Client: The target is a bacterial transposase zinc-binding domain-containing protein, with this sequence: MATTLEALKAARTDYFRAHWENEELIMEPHCACGEELDEDYYCGSCRRTCNCRFVLCEDARSLEVMQKFIHGNPDFRDFRADVLAGGVED

My starting minibinder is: NREISEKRWKAYVYIGMRLIRDIKEKIEEEDFSEKELKEIVEEAIEKVRNLLRSMGVEERYVDEVADYVRHKLEEFVERVLEKKRANQ

The predicted pose of the binder on its target:
């Protein structure tokens, strides 16, 4: 079952948003509230440093890459990835 | 491609900075010597390099991103050291 933005917001799950753009993997951190973050992971609206350990993949290609990455890297063992419900791949 | 886009470069930076965040928290919580901090920085940057390589990042961009992350981590460490010296 895919993941919705509403579900992430309700669970207060901060996330990376991942997709392919012109043969390039793009990853952008977000607060659970939806705000885009910068490299310091600070959300001004929530006034906290966001723990982006979930990867929300907009397409199946990025999910496949992220699953291999997460399962193959010990520093990312606590990361999870899933496909965005209603993403570009549906 | 010969040049990476700004968005792709930023994605690597975001990943690298996410990785070192736990290390920065540990540095703030514990009392490490200057020698220990130097060793922690080198270890952290090697983890960043290996992470990027596992993602298939070309070595030149691994170097560029790692240098950026190193600079940020070293700035942080210097602030921690300055704060400690001021409190003594």
């Amino acid at each position: 079952m895919a993941t919705t933005l509403e579900a992430l917001k309700a669970a207060r799950t901060d996330y990376f948003r991942a997709h392919w753009e012109n043969e390039e993997l793009i990853m952008e951190p977000h607060c659970a509230c939806g705000e885009e973050l910068d490299e310091d992971y600070y959300c001004g609206s929530c006034r906290r440093t966001c723990n982006c350990r979930f990867v929300l993949c907009e397409d199946a290609r990025s999910l496949e890459v992220m699953q291999k990455f997460i399962h193959g890297n010990p520093d990312f063992r606590d990361f999870r990835a899933d496909v965005l419900a209603g993403g570009v791949e549906d | 491609n010969r040049e990476i886009s700004e968005k792709r470069w930023k994605a690597y930076v975001y990943i690298g900075m996410r990785l070192i965040r736990d290390i920065k928290e540990k540095i703030e919580e514990e009392d490490f010597s200057e020698k220990e901090l130097k060793e922690i920085v080198e270890e952290a940057i090697e983890k960043v390099r290996n992470l990027l390589r596992s993602m298939g990042v070309e070595e030149r961009y691994v170097d560029e991103v790692a240098d950026y992350v190193r600079h940020k981590l070293e700035e942080f460490v210097e602030r921690v050291l300055e704060k400690k010296r001021a409190n003594q």

Consultant: All the structures and effects here are computed, and none is measured by experiment.

Client: What verdict would you give p.Lys7Arg in the binder?

Consultant: Neutral; predicted binding is flat. Lys7, in the binder's first helix, forms a salt bridge with target Glu21 and rests against Ile26. Arginine gives up both and pairs with target Glu28, apparently an even trade. The starting design remains the current lead.

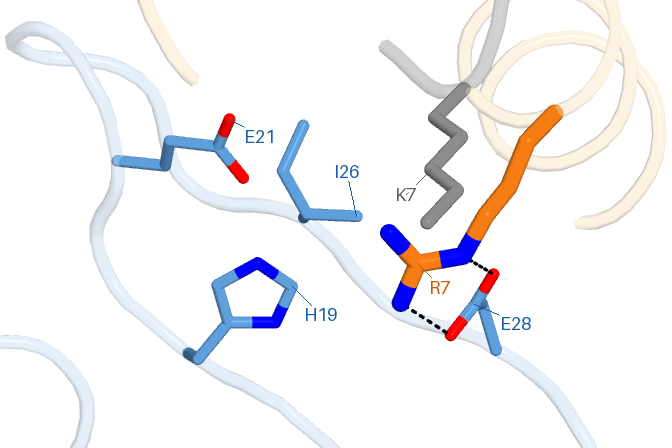
Binder p.Lys7Arg near target Glu21, Ile26 and Glu28, with the old side chain gray, the new one orange and target residues blue. Only one of the repeated predictions is pictured each time, with dashes for its possible hydrogen bonds; the text counts only contacts that most of the models share.

Client: I only have budget for variants that improve binding. Does p.Ala11Leu/p.Asp22Glu qualify?

Consultant: It doesn't; predicted binding goes down. Leu11 touches target Met27, as alanine already does. Binder Asp22 has no stable partner, while the longer glutamate brings its negative charge near target Asp78. Repulsion or the extra bulk of leucine could be responsible, and this pair cannot separate them.

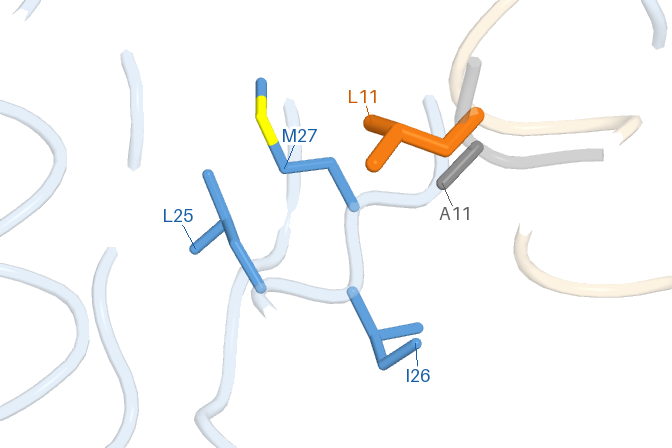
Binder p.Ala11Leu beside target Leu25, Ile26 and Met27.

Client: Should p.Arg21Ser be avoided?

Consultant: Not necessarily; it is predicted to be neutral. Binder Arg21 hydrogen-bonds to the backbone of Cys50 in a target loop, and the short serine makes no lasting contact. A salt bridge appears between binder Asp22 and target Arg53, which may compensate. Arginine seems dispensable here, but the current lead stands.

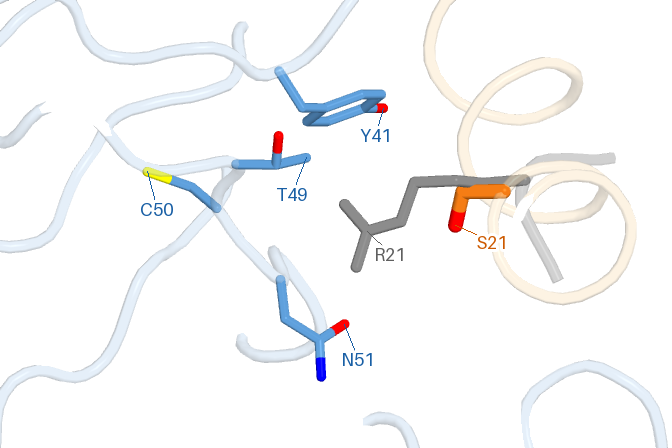
Binder p.Arg21Ser with target Tyr41, Thr49, Cys50 and Asn51.

Client: Does p.Arg18Trp/p.Arg21Trp/p.Ser54Leu undermine what the current lead does well?

Consultant: Yes, in the predictions it does. Binder Arg18 lies against target Phe16, Tyr41 and Phe79 and hydrogen-bonds to Asn51. Tryptophan keeps the aromatic contacts but loses that bond, and Trp21 loses the bond to target Cys50. In the binder's second helix, Leu54 settles against target Phe69, which serine only grazes. The lost polar bonds may outweigh that gain, though no single replacement can be blamed.

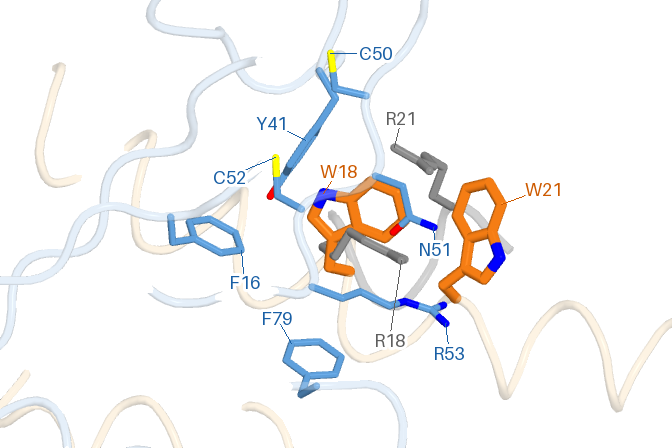
Binder p.Arg18Trp/p.Arg21Trp among target Phe16, Tyr41, Cys50, Asn51 and Phe79.

Client: Is the p.Ile15Phe/p.Met17Asn variant predicted to be the better binder?

Consultant: No, it is predicted to be far worse. In the current lead, Ile15 sits against target Phe16 and Met27, and Met17 lies along target Glu39. The variant cannot be placed reliably on the target, so there are no new contacts to interpret. A rigid ring might crowd the hydrophobic patch, or the shorter asparagine might weaken the helix, but both are conjecture.

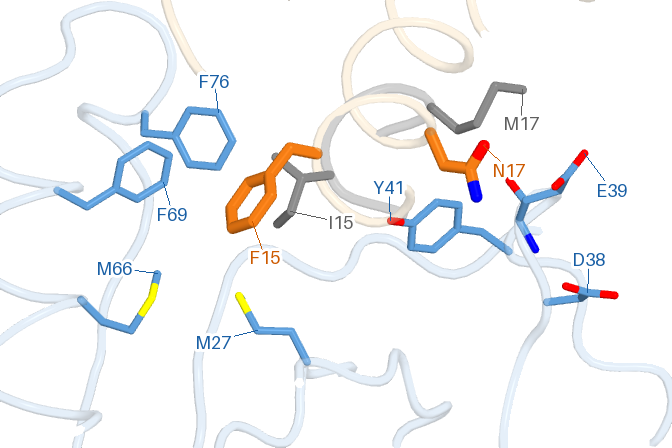
Binder p.Ile15Phe/p.Met17Asn laid onto the earlier design's pose, near target Met27, Glu39, Tyr41 and Phe76.

Client: Should I prioritize p.Arg18Thr when choosing which binders to make?

Consultant: No, deprioritize it; predicted binding falls sharply. Threonine touches target Phe76 and Phe79 but loses arginine's contacts with Phe16 and Tyr41 and its hydrogen bond to Asn51. Binder Tyr14 also loses touch with target Asp38. This lone replacement suggests that position 18 needs to reach Tyr41 and the loop around Asn51, which matters more than relieving arginine's closeness to the positive target Arg53.

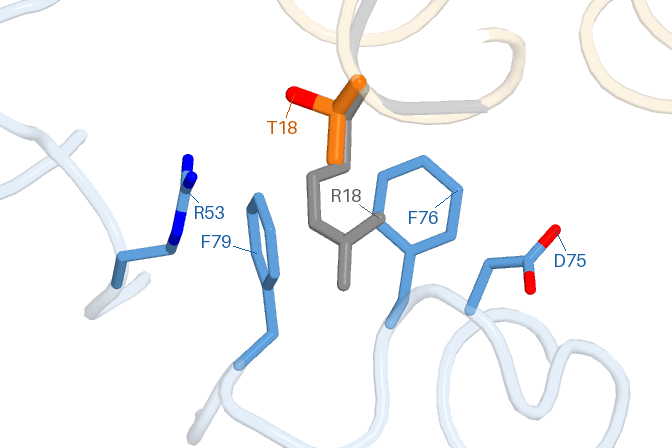
Binder p.Arg18Thr with target Arg53, Phe76 and Phe79, the old binder laid onto the new pose.

Client: What is your verdict on p.Ile4Leu/p.Tyr14Val/p.Leu51Phe?

Consultant: Neutral; computed binding is level, although the pose shifts. Binder residue 4 contributes little either way. Val14 loses tyrosine's contact with target Glu28 but keeps Pro29, Asp38, Glu39 and a backbone hydrogen bond to Tyr41. Binder Phe51 keeps target Phe69 and exchanges Phe76 for Met27 and Met66. Gains and losses may cancel, and the current lead is unchanged.

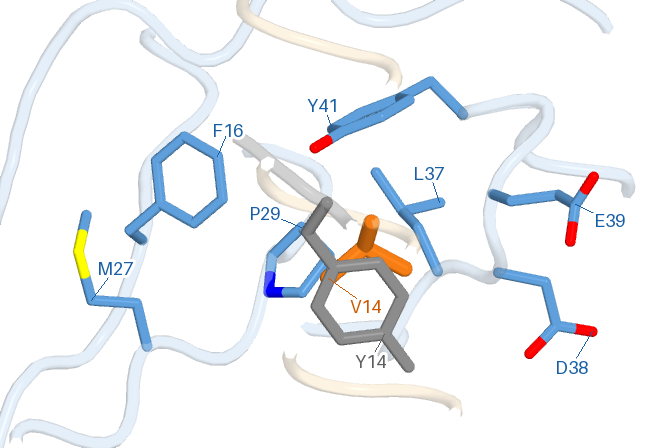
Binder p.Tyr14Val near target Pro29, Asp38, Glu39 and Tyr41.

Client: On my budget for improvements only, does p.Arg8Lys qualify?

Consultant: It qualifies; predicted binding goes up. Binder Arg8 merely leans on Glu24 in a target strand, whereas lysine forms a salt bridge with it and also touches Ile26. Binder Tyr12 gains contacts with the same two residues. The charge is unchanged, so the slimmer side chain probably fits this strand better. This variant becomes the current lead.

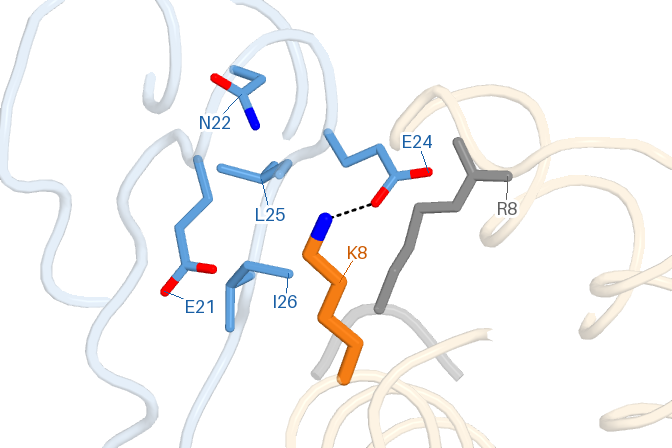
Binder p.Arg8Lys beside target Glu24, Leu25 and Ile26.

Client: Should I avoid p.Ala11Thr/p.Ile15Leu?

Consultant: No, it is predicted to boost binding. In the current lead, Ala11 only brushes target Ile26 and Met27. Threonine presses against Met27 and hydrogen-bonds to its backbone, something neither alanine nor leucine can do with its side chain. Leu15 keeps target Phe16 and Met27 and adds Phe76. The pose shifts, and binder Lys8 loses its salt bridge while Ser5 bonds to target Glu24. Either replacement could drive the gain, and both pass into the current lead.

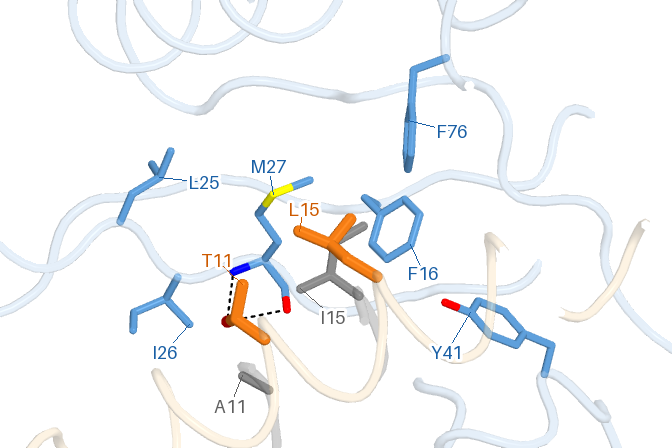
Binder p.Ile15Leu/p.Ala11Thr against target Phe16, Ile26, Met27 and Phe76.

Client: Does p.Lys7Val undermine the current lead's strengths?

Consultant: Yes, modelled binding weakens. Valine preserves the contact with target Ile26 but cannot form lysine's salt bridge with Glu21. Since arginine holds its own here by pairing with another glutamate, the likely requirement is a long, positive side chain.

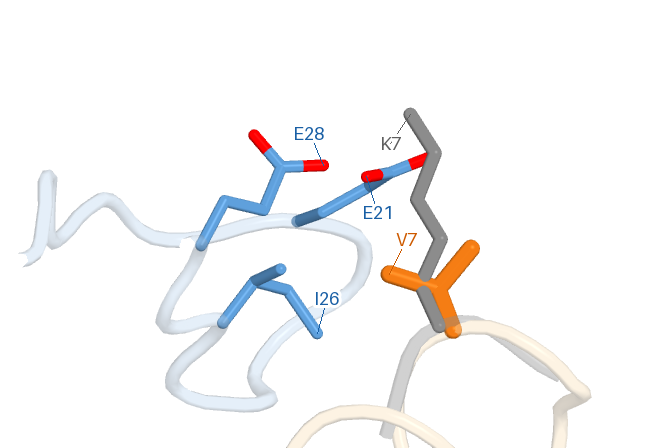
Binder p.Lys7Val with target Glu21, Ile26 and Glu28.

Client: Is p.Trp9Phe/p.Arg21Met/p.Lys26Glu predicted to bind better?

Consultant: Yes, it is predicted to be better. In the current lead, Arg21 hydrogen-bonds to the backbone of target Thr49 and Cys50. Methionine instead lays its flexible, nonpolar chain against Tyr41 and Thr49. Binder Arg18 gains a bond to the backbone of target Cys52, and binder Asp22 pairs with target Arg53. Binder positions 9 and 26 have no consistent target contact before or after, so Met21 is the tempting explanation, but it is not isolated. The current lead takes all three.

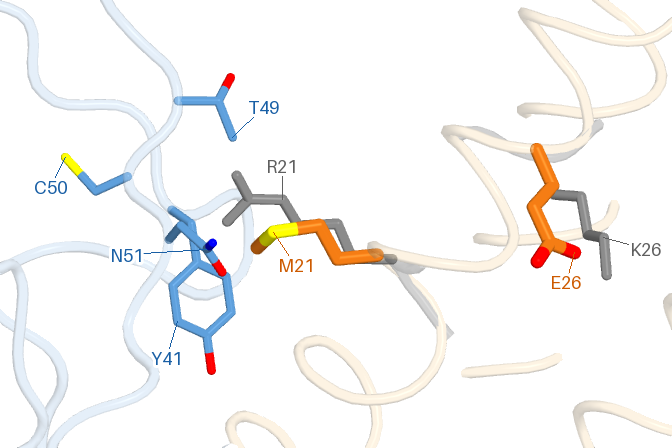
Binder p.Arg21Met/p.Lys26Glu, with target Tyr41, Thr49, Cys50 and Asn51 drawn.

Client: Should I prioritize p.Lys7Arg on this background?

Consultant: No particular reason; predicted binding is unchanged. This time arginine retains target Glu21 and Ile26 and adds a salt bridge to Glu28. The contacts don't explain why that brings no benefit, though one charge pair may be enough here. Lys7 stays.

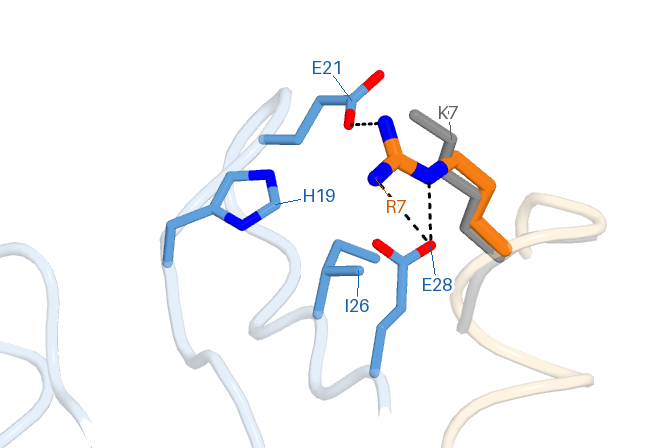
Binder p.Lys7Arg between target Glu21, Ile26 and Glu28.

Client: How would you judge p.Tyr14His/p.Leu15Ser?

Consultant: Very unfavourable; predicted binding drops steeply, and the binder adopts a different pose. Tyr14 spans target Glu28, Pro29, Asp38 and Glu39 and bonds through the backbone to Tyr41, while His14 only skims Glu24. Ser15 loses leucine's hold on target Met27. Two more polar side chains probably strip the helix of its hydrophobic footing, though their shares are unknown.

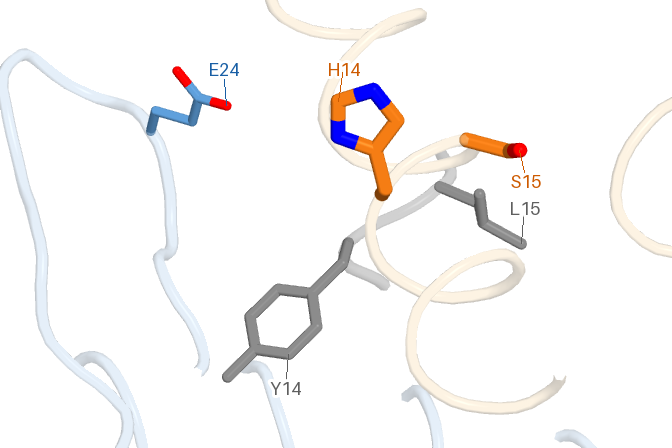
Binder p.Tyr14His/p.Leu15Ser with target Glu24, the old binder laid onto the new pose.

Client: Does p.Lys47Arg qualify for my improvements-only budget?

Consultant: It doesn't; computed binding is flat. From the binder's second helix, either side chain forms a salt bridge with target Asp75. Binder Leu19 also comes to touch Asp75, without evident benefit. Either positive residue seems to serve, and the current lead keeps lysine.

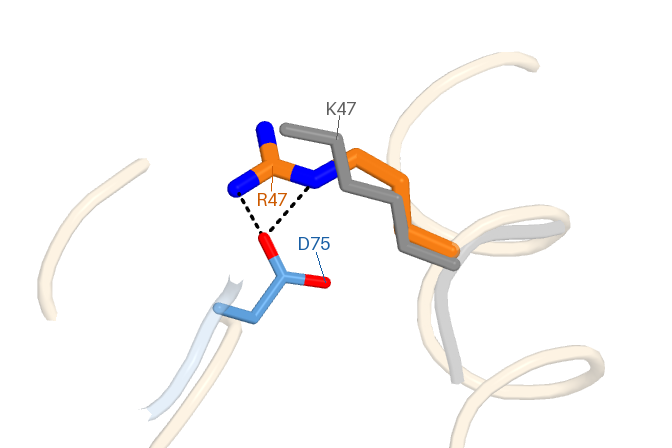
Binder p.Lys47Arg facing target Asp75.

Client: Should p.Ile4Met be avoided?

Consultant: Not necessarily; the prediction is neutral. Position 4 lies in the loop before the binder's first helix, and both side chains scarcely reach target Glu24. It seems too peripheral to matter much, so Ile4 stays.

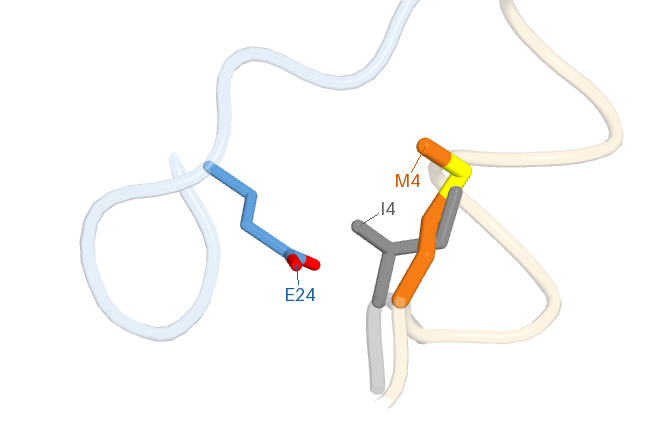
Binder p.Ile4Met near target Glu24.

Client: Does p.Arg18Asn/p.Lys47Arg/p.Glu58Ser undermine the current lead?

Consultant: No, it is predicted to keep pace. Asn18 gives up target Phe16, Phe79 and Asn51, but keeps Tyr41 and the bond to the Cys52 backbone. It also hydrogen-bonds to target Arg53, where arginine faces a like charge. That may be why it is tolerated when threonine is not, although the background differs. Binder Arg47 preserves the bridge to target Asp75, and binder position 58 stays out of contact. The current lead holds.

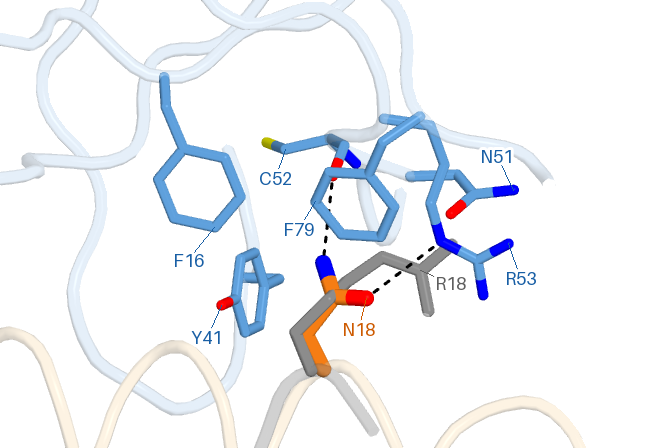
Binder p.Arg18Asn among target Phe16, Tyr41, Asn51, Cys52, Arg53 and Phe79.

Client: Which design is best overall?

Consultant: The one carrying p.Arg8Lys/p.Trp9Phe/p.Ala11Thr/p.Ile15Leu/p.Arg21Met/p.Lys26Glu. It is predicted to bind far better than the start, with a confidently modelled interface. Its sequence is: NREISEKKFKTYVYLGMRLIMDIKEEIEEEDFSEKELKEIVEEAIEKVRNLLRSMGVEERYVDEVADYVRHKLEEFVERVLEKKRANQ

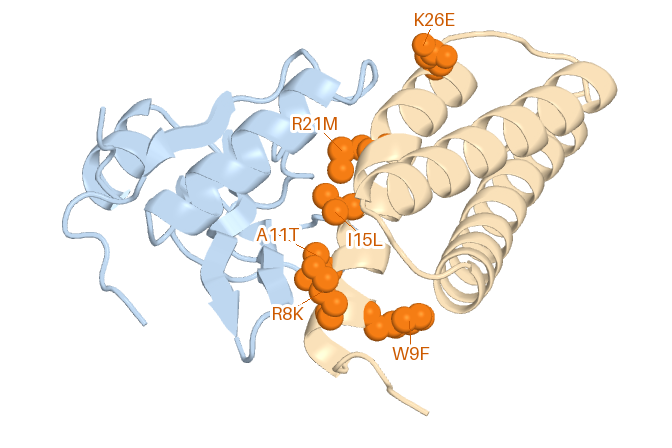
The whole final complex, with the target pale blue, the binder pale orange and side chains that differ from the start as orange spheres.

Client: What does this target want from a binder?

Consultant: The predictions favor an interface carried mainly by the first helix. At its start, they favor lysine or arginine at binder position 7, facing the target's glutamates, and lysine at 8, along target Glu24 and Ile26. In the middle, the best design has a small hydrogen-bonding threonine at 11 and an aliphatic leucine at 15, both on target Met27. Position 14 suits tyrosine, with valine tolerated in one combination.

Further along, position 18 appears to need both contact with target Tyr41 and a hydrogen bond into the Asn51 to Arg53 loop. Methionine at 21 can cover target Tyr41 and Thr49, with binder Asp22 pairing with Arg53. The second helix adds a positive residue at 47 for target Asp75 and hydrophobic residues at 51 and 55 for target Phe69.

The predictions argue against valine at 7, threonine at 18, and making 14 and 15 more polar together. Bulkier residues at 11, 15, 18 and 21 also deserve caution, as does glutamate at 22, although each appears only in a combination that fares worse.